# A nanobody against a DUF4829 domain protein

## The starting complex

The starting design was a nanobody of 125 residues, modelled against a DUF4829 domain-containing protein from Ectobacillus. All structures and outcomes described here were computed, and none was measured in an experiment.

Target sequence: MIRFVLTVAVYTWFTIPVAAQELTPSLIIEKEMKYLNTHNYLKYSSLWTKAMQNEVLFIHSPKDKNTIFNIKEASLVTEQELSVPQAMQHIPRLSKYISHFGSHNVQVRYVEVLYKVKQETNRQRNGENCFIQVFVKEQGTWRIAESVLVQKPILRTNAASR

Starting nanobody: QVQLVESGGGSVQAGGSLRLSCAASGQIFSNSAMGWFRQAPGKEREGVAALFVSSGRTYYADSVKGRFTVSLDNAKNTVYLQMNSLKPEDTALYYCAALDLDAPPSADDDDYEYWGQGTQVTVSA

Modelled complex:
């Protein structure tokens, strides 16, 4: 009983003010998994920046224009925010995102997902698929700006940062 | 705020055609997607076709590409799904949906996503 009361008090004490009730990048990744699993391509598109919303269903693969429909199941394994030094190794244009949106309006996250796919491709395999995703806050709303398939990296911590 | 009403469903023999209509009441958002979904008994709902209002771009699932065509009549505020060369596998409850792409995604709120009640399509062998 005391543990439940302390949990409620901590939740209330640390809650963000009502005016800032936004979907965080971490929650967007959870929504991404949900929309892939429910095959809701309209809502999946809404997770992306305005510039990308018209493109994400028209896959840029030379052999398959509909790659989100190739995914039968998606399970999130882990995700975590990357520091700027970690992210720069994978996102060459990261400085452009930061310059355009401001550093407080850009996050980069590592995302590890287990897929079941209809047909394996060089870009979508059964089992582990790893991505680096760039999130930008566009007109007060976090959205996915870019998602890059990567090999599972040994994530380096910046030894000079805390 | 936006209501969607589907019509045009029915029964047809394999190889036949049907045209579904989805009439929207209220204003279609300038940056929206409108699309068709279907759900067969015992199966998950799947996307069939989409139209992005701002660009006019259309999208089709592989299973219907070349057979189905989505279009928008702005004057009537209506999206259509022309379904040709129908197969028994196309039997499902078909839903129209609309989404305001500028609306922020919500953790628990589906108010930026609008659905019709569905129209049944049955294709007999």
């Amino acid at each position: 009983m005391i543990r439940f009361v302390l949990t409620v008090a901590v939740y209330t004490w640390f809650t963000i003010p009502v005016a800032a009730q936004e979907l965080t990048p971490s929650l967007i990744i959870e929504k991404e998994m949900k929309y892939l699993n429910t095959h809701n391509y309209l809502k999946y598109s809404s997770l992306w920046t305005k510039a990308m919303q018209n493109e994400v269903l028209f896959i840029h693969s030379p052999k398959d224009k509909n790659t989100i429909f190739n995914i039968k199941e998606a399970s999130l394994v882990t995700e975590q925010e990357l520091s700027v030094p970690q992210a720069m190794q994978h996102i060459p244009r990261l400085s452009k995102y930061i310059s355009h949106f401001g550093s407080h309006n850009v996050q980069v996250r590592y995302v590890e997902v287990l897929y079941k796919v209809k047909q394996e491709t060089n870009r979508q395999r059964n089992g582990e698929n790893c991505f680096i995703q760039v999130f930008v806050k566009e007109q007060g709303t976090w959205r996915i700006a870019e998602s890059v398939l990567v090999q599972k990296p040994i994530l380096r911590t910046n030894a000079a940062s805390r | 705020q936006v209501q969607l009403v589907e019509s045009g469903g029915g029964s047809v023999q394999a190889g036949g055609s049907l045209r579904l209509s989805c009439a929207a009441s209220g204003q279609i958002f300038s940056n929206s997607a409108m699309g068709w979904f279907r759900q067969a008994p015992g199966k998950e709902r799947e996307g069939v076709a989409a139209l992005f209002v701002s660009s006019g771009r259309t999208y089709y699932a592989d299973s219907v590409k070349g057979r189905f065509t989505v279009s928008l009549d702005n004057a009537k505020n209506t999206v259509y799904l022309q379904m040709n060369s129908l197969k028994p596998e196309d039997t499902a409850l078909y839903y129209c949906a609309a989404l305001d792409l500028d609306a922020p995604p919500s953790a628990d709120d589906d108010d930026y996503e609008y659905w019709g009640q569905g129209t049944q399509v049955t294709v007999s062998a």

Residues are numbered sequentially along each chain, not by an antibody scheme.

The nanobody's framework, including F37, lay against target residues Y41 and L42. In CDR2, F52, R57 and Y59 covered the target's loop from N54 to F58. CDR3 placed L99 against the target's L42 and K43 and L101 against its S45, S46 and Q53, while its backbone formed hydrogen bonds to the target's R143 and K31.

Each candidate carried two replacements in the nanobody and was compared with the reference, meaning the best design up to that point.

## The CDR loops and their partners

The first candidate combined T58W with D102S, and predicted binding was weaker. Binder T58 had only grazed target F58, while binder D102 had bonded to target R143 through its backbone. Serine could in principle keep that bond, but the candidate could not be placed reliably on the target, so the cause remained open.

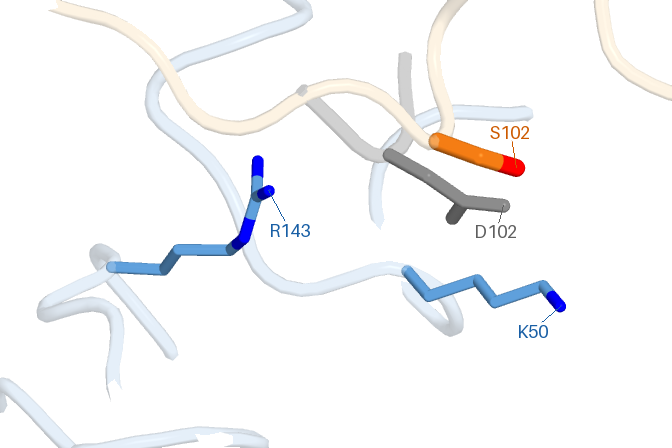
D102S is shown near target K50 and R143, with the old side chain in gray, the new one in orange and the target's residues in blue. These views use one predicted model apiece and draw its polar contacts as dashes; only those that persist from model to model count as bonds in the text.

With S55G and L101F, predicted binding became far weaker. Binder S55 had made little contact, but L101 had nestled against target S45, S46 and Q53. A rigid phenyl ring may not fit where leucine did, although glycine could also have loosened CDR2. No dependable binding arrangement emerged to test either idea.

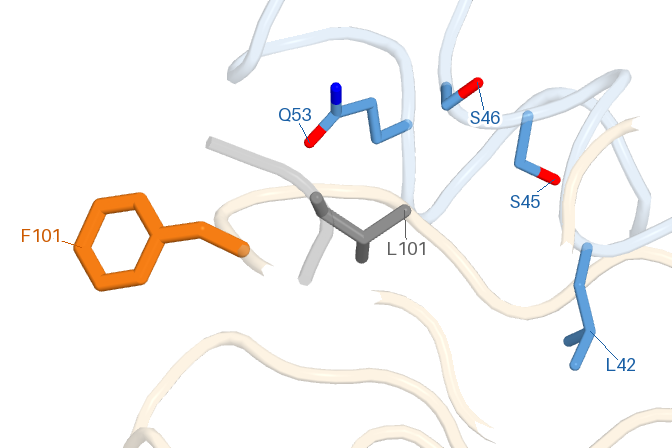
L101F is shown with target L42, S45, S46 and Q53, with the variant laid onto the earlier design's pose.

Y59I and S106W were predicted to destabilize the complex greatly. The ring of binder Y59 had rested on target L57, F58 and F69, a hydrophobic surface that isoleucine would probably cover less well. Tryptophan also added bulk where the binder's backbone bonded to target K31. Both explanations were tentative, because the candidate's position was uncertain.

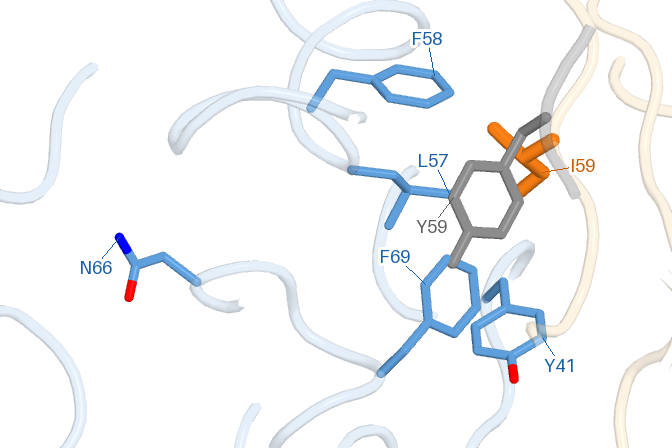
Y59I is shown with target Y41, L57, F58, N66 and F69.

Next came G35R with R57Y, for which predicted binding was much weaker. Binder G35 had lain close to target Y41 and L42, perhaps leaving little room for arginine. Binder R57 had formed a salt bridge with target E55, which a neutral tyrosine cannot reproduce. Again, the modelled complex was too uncertain to inspect.

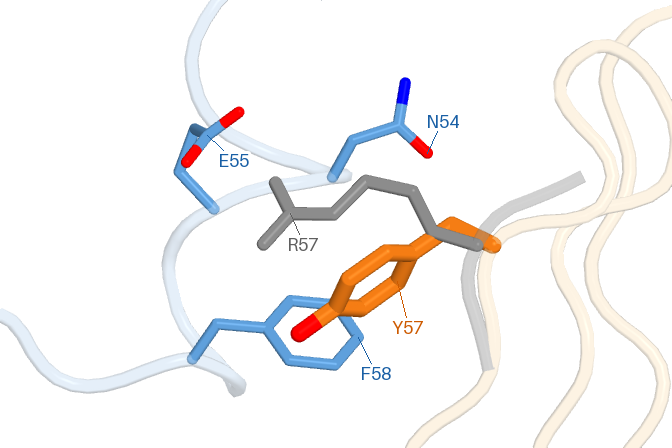
R57Y is shown with target N54, E55 and F58, with the variant laid onto the earlier design's pose.

## The target's helices and their flanks

The pair N31H and D108W also gave far weaker predicted binding. Binder N31 had touched target K50 and hydrogen-bonded to Q53, a geometry that histidine might not match. Binder D108 had no lasting target contact. The candidate lacked a credible placement, and the contacts could not show which replacement mattered.

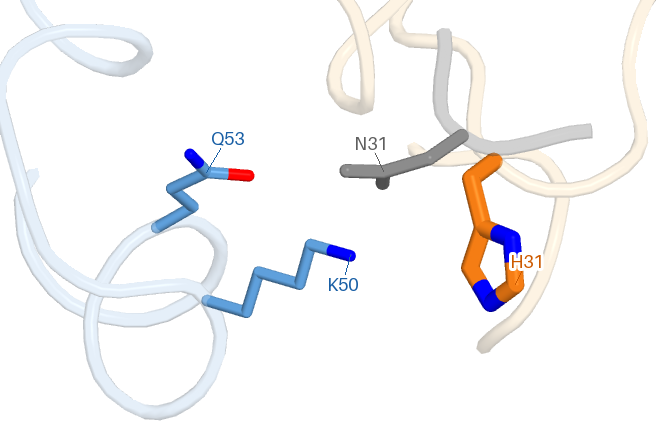
N31H is shown with target K50 and Q53.

F29S together with A50I was predicted to stabilize the complex. Binder position 29 had no persistent target contact before or after. At position 50, alanine had touched target Y41, whereas isoleucine reached target L42 and L57. Better hydrophobic filling between these leucines plausibly outweighed the loss of backbone hydrogen bonds to target Y41 and R143, though A50I was never tested alone. This candidate became the reference.

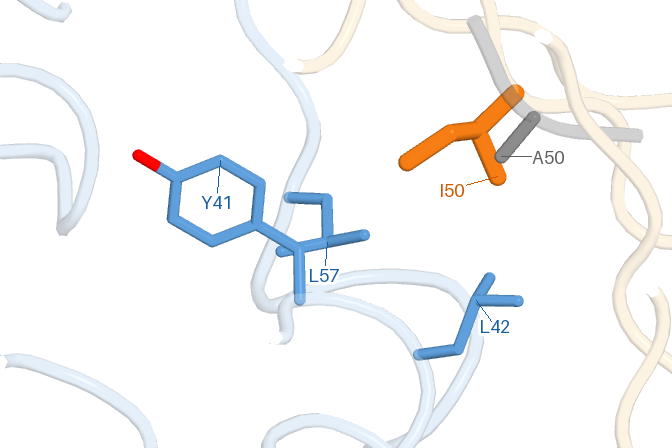
A50I is shown with target Y41, L42 and L57.

Adding L99V and Y112D made predicted binding stronger. The smaller valine kept the leucine's contacts with target L42 and K43. Binder Y112 no longer held a steady contact in the reference, but aspartate there formed a salt bridge with target K43. Binder D109 also settled against target K34. Acidic side chains appeared to suit this lysine-rich face, and both replacements were carried forward.

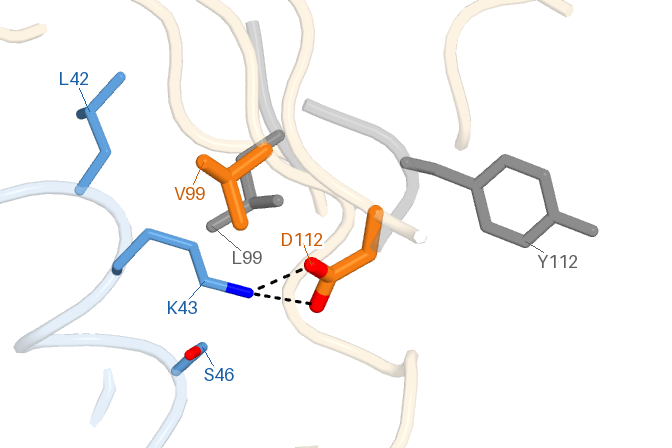
L99V and Y112D are shown with target L42, K43 and S46.

When S106F and A107F were introduced, predicted binding was weaker. Binder F106 reached target A20, and both new residues bonded to target K31 through the backbone, as A107 already had. Binder D109, however, lost its contact with target K34. The rings may have shifted this part of CDR3 while adding little useful packing.

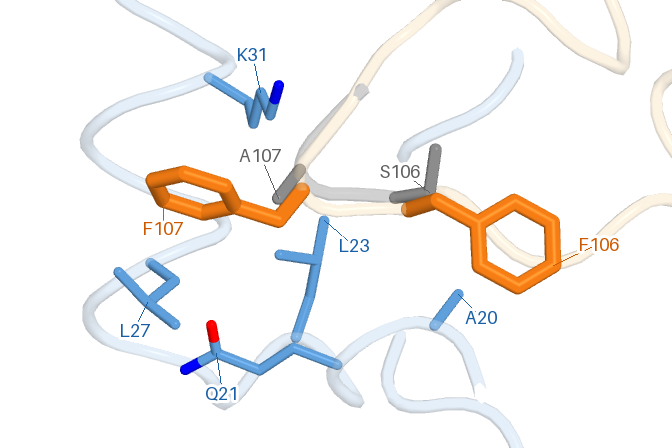
S106F and A107F are shown with target A20, Q21, L23, L27 and K31.

R57T with Y59K was predicted to destabilize the complex. Threonine gave up the salt bridge to target E55 and the contact with F58, and merely brushed N54. Lysine bonded to the backbone of target N54 and L57 and touched target I59, but lacked the tyrosine's packing against L57, F58 and F69. The new polar contacts apparently did not repay these losses.

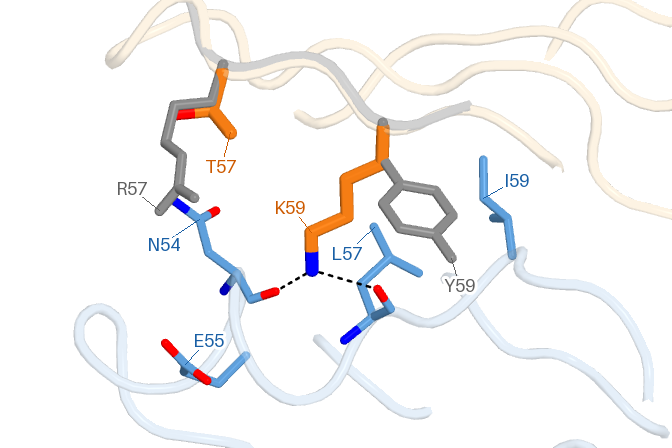
Y59K and R57T are shown with target N54, E55, L57 and I59, with the old binder laid onto the new pose.

Predicted binding fell sharply with R57S and P105G. Serine made no lasting contact, so the bridge to target E55 was lost again. Glycine gave up the proline's packing against target L47, and binder D102 lost its backbone bond to target R143. Because proline restricts a backbone and glycine frees it, CDR3 may also have become less well ordered.

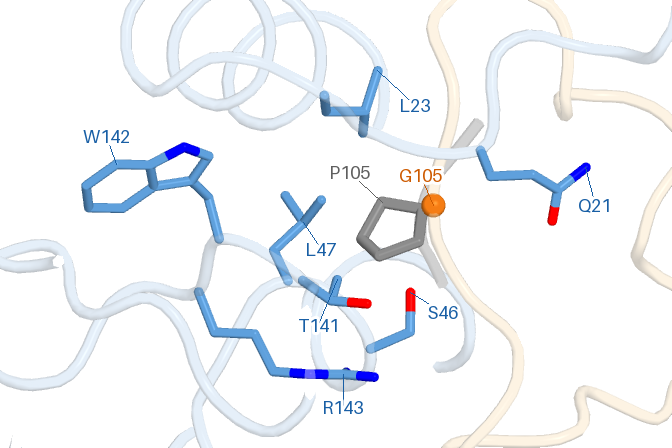
P105G is shown with target Q21, L23, S46, L47, T141, W142 and R143.

For M34Y and E113L, predicted binding was stronger. Binder position 34 only skimmed target L42 with either side chain. Leucine at 113 gave up the glutamate's hydrogen bond to target N40 but lay against both L42 and K43, probably benefiting from the nonpolar stem of the lysine. Binder V99 lost contact with K43, while binder D111 gained a backbone bond to it, and binder P104 and P105 met target T141. The pair was kept in a new reference, although the two contributions could not be separated.

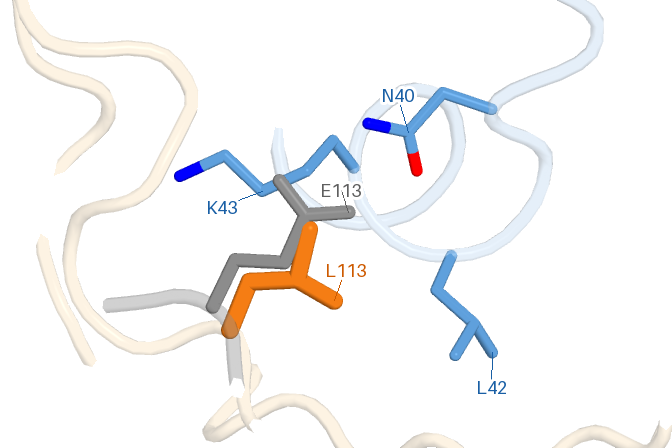
E113L is shown with target N40, L42 and K43.

## CDR2 and the target's N54 loop

A candidate with F52L and Y59S had weaker predicted binding. Binder F52 had spanned target S45, Q53, N54 and L57, whereas leucine reached only N54 and F58. Binder Y59, which in this reference bonded to the backbone of target N54 and covered N54, L57 and F58, gave way to a serine touching only F58. The salt bridge to target E55 also disappeared. New polar contacts in CDR3 seemingly could not compensate for the smaller side chains.

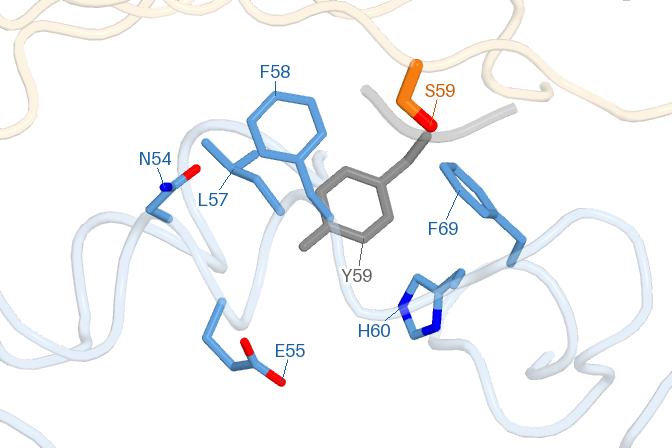
Y59S is shown with target N54, E55, L57, F58, H60 and F69.

Y34R and F52W were predicted to destabilize the complex severely. Arginine, like tyrosine, scarcely met target L42. Tryptophan turned to target Y41 and hydrogen-bonded to S45, leaving the phenylalanine's contacts with Q53, N54 and L57. Binder I50 and Y59 also came away from target L57. The larger ring may have disturbed this cluster, though the new charge at position 34 could have contributed.

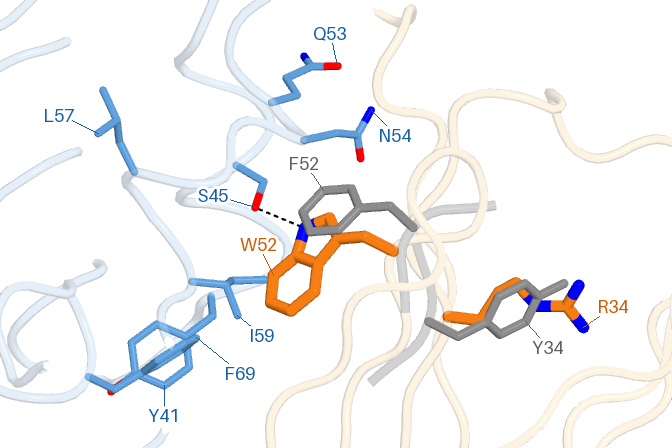
F52W and Y34R are shown with target Y41, S45, Q53, N54, L57, I59 and F69.

Y59S was then paired with S106T, and predicted binding was weaker. Serine again retained only the contact with target F58. Threonine gained a backbone bond to target K31, but binder A103 lost its bond to target R143 and binder P105 left target T141. A decline with two different partners pointed toward the missing tyrosine, without isolating it.

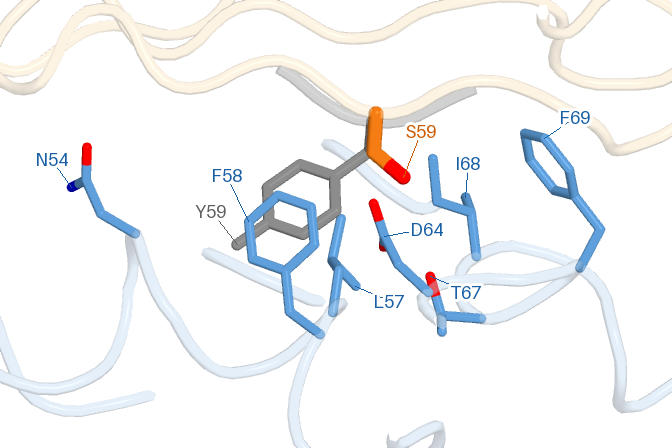
Y59S is shown with target N54, L57, F58, D64, T67, I68 and F69.

With Y59W and A103G, predicted binding was much weaker. Tryptophan lay against target F58 and F69 and bonded to N66, but abandoned the tyrosine's contacts with N54 and L57. Glycine kept the backbone bond to target R143, though it may have made CDR3 more flexible. An aromatic ring alone therefore seemed insufficient at position 59.

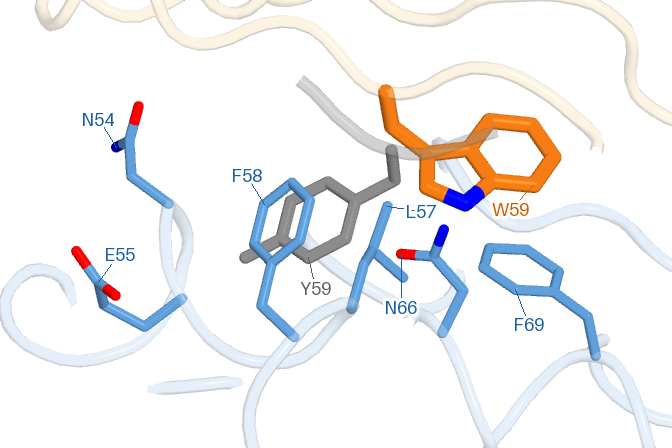
Y59W is shown with target N54, E55, L57, F58, N66 and F69.

## CDR3 near Q53 and R143

The combination of Y34G and L101D gave far weaker predicted binding. Aspartate put a charge where leucine had fitted against target S45, S46 and Q53, and burying a charge is usually costly. Glycine removed a large side chain that may have supported the nanobody's own fold. Both were inferences, since no trustworthy arrangement was found.

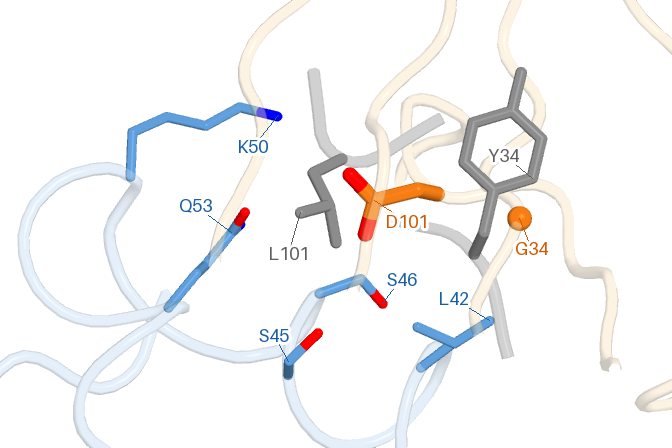
L101D and Y34G are shown with target L42, S45, S46, K50 and Q53.

S55L with P104A was predicted to destabilize the complex substantially. Leucine touched target N54 but could not make the hydrogen bond that serine had formed there in this reference. Alanine hardly reached target T141, which binder P105 also left, and binder D111 lost its backbone bond to target K43. Removing the proline may have relaxed the shape that supported these contacts.

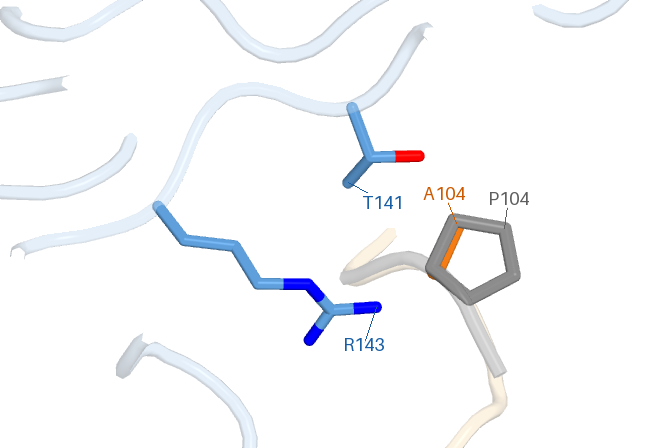
P104A is shown with target T141 and R143.

The candidate carrying A97V and D102E had far weaker predicted binding. Valine made fuller contact with target L42, and glutamate added a salt bridge to target K50 while keeping the backbone bond to R143. These local gains did not explain the outcome. They may have displaced the binder, since Y59, P105 and D111 lost contacts with target N54, T141 and K43, respectively.

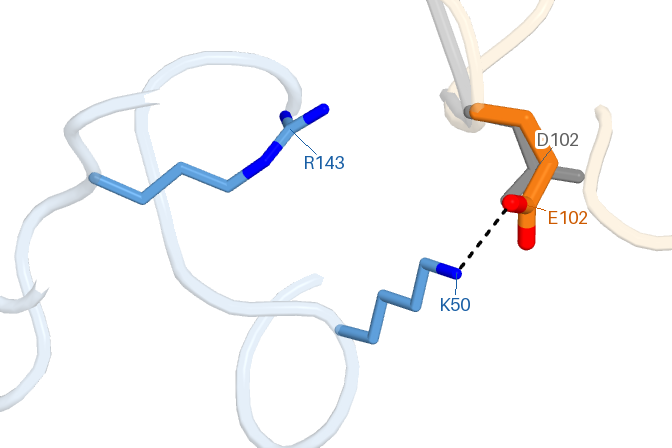
D102E is shown with target K50 and R143.

## What the target asks of a binder

The best design overall carried F29S, M34Y, A50I, L99V, Y112D and E113L. Its predicted binding was far stronger than that of the starting design, and its interface was modelled with confidence.

Final nanobody: QVQLVESGGGSVQAGGSLRLSCAASGQISSNSAYGWFRQAPGKEREGVAILFVSSGRTYYADSVKGRFTVSLDNAKNTVYLQMNSLKPEDTALYYCAAVDLDAPPSADDDDDLYWGQGTQVTVSA

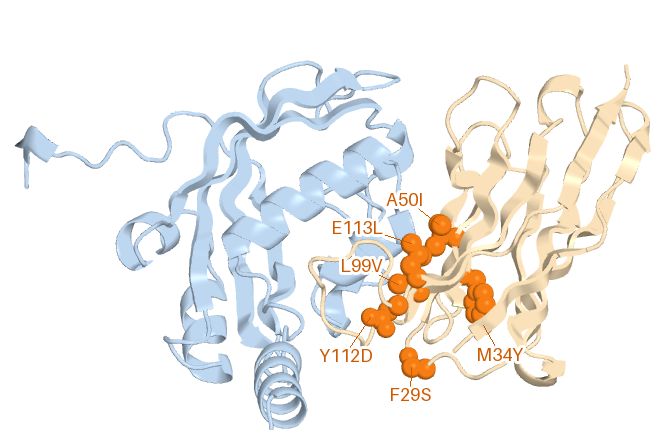
The whole final complex is shown with the target in pale blue, the binder in pale orange and the side chains that differ from the start as orange spheres.

Because replacements came in pairs, the preference at any single position remained an inference. Around target L42, the predictions favored aliphatic side chains at binder positions 50, 99 and 113, alongside framework F37. Acidic residues suited the nearby lysines: binder D109 paired with target K31 and K34 in the final model. D112 bridged to target K43 when introduced, although that contact was not among those of the final interface.

Along the target's N54 loop, the predictions favored keeping binder F52 and Y59 for packing, S55 for a hydrogen bond and R57 for its charge opposite target E55. In CDR3, they favored L101 against target S45, S46 and Q53, and prolines at 104 and 105 against target T141, with the backbone of D102 and A103 presented to target R143.

The predictions disfavored smaller or larger substitutes for the CDR2 aromatics, loss of the positive charge at 57, a ring or charge at 101, bulky residues at 106 and 107, and removal of the CDR3 prolines. New contacts were of little predicted value when they came at the expense of this arrangement.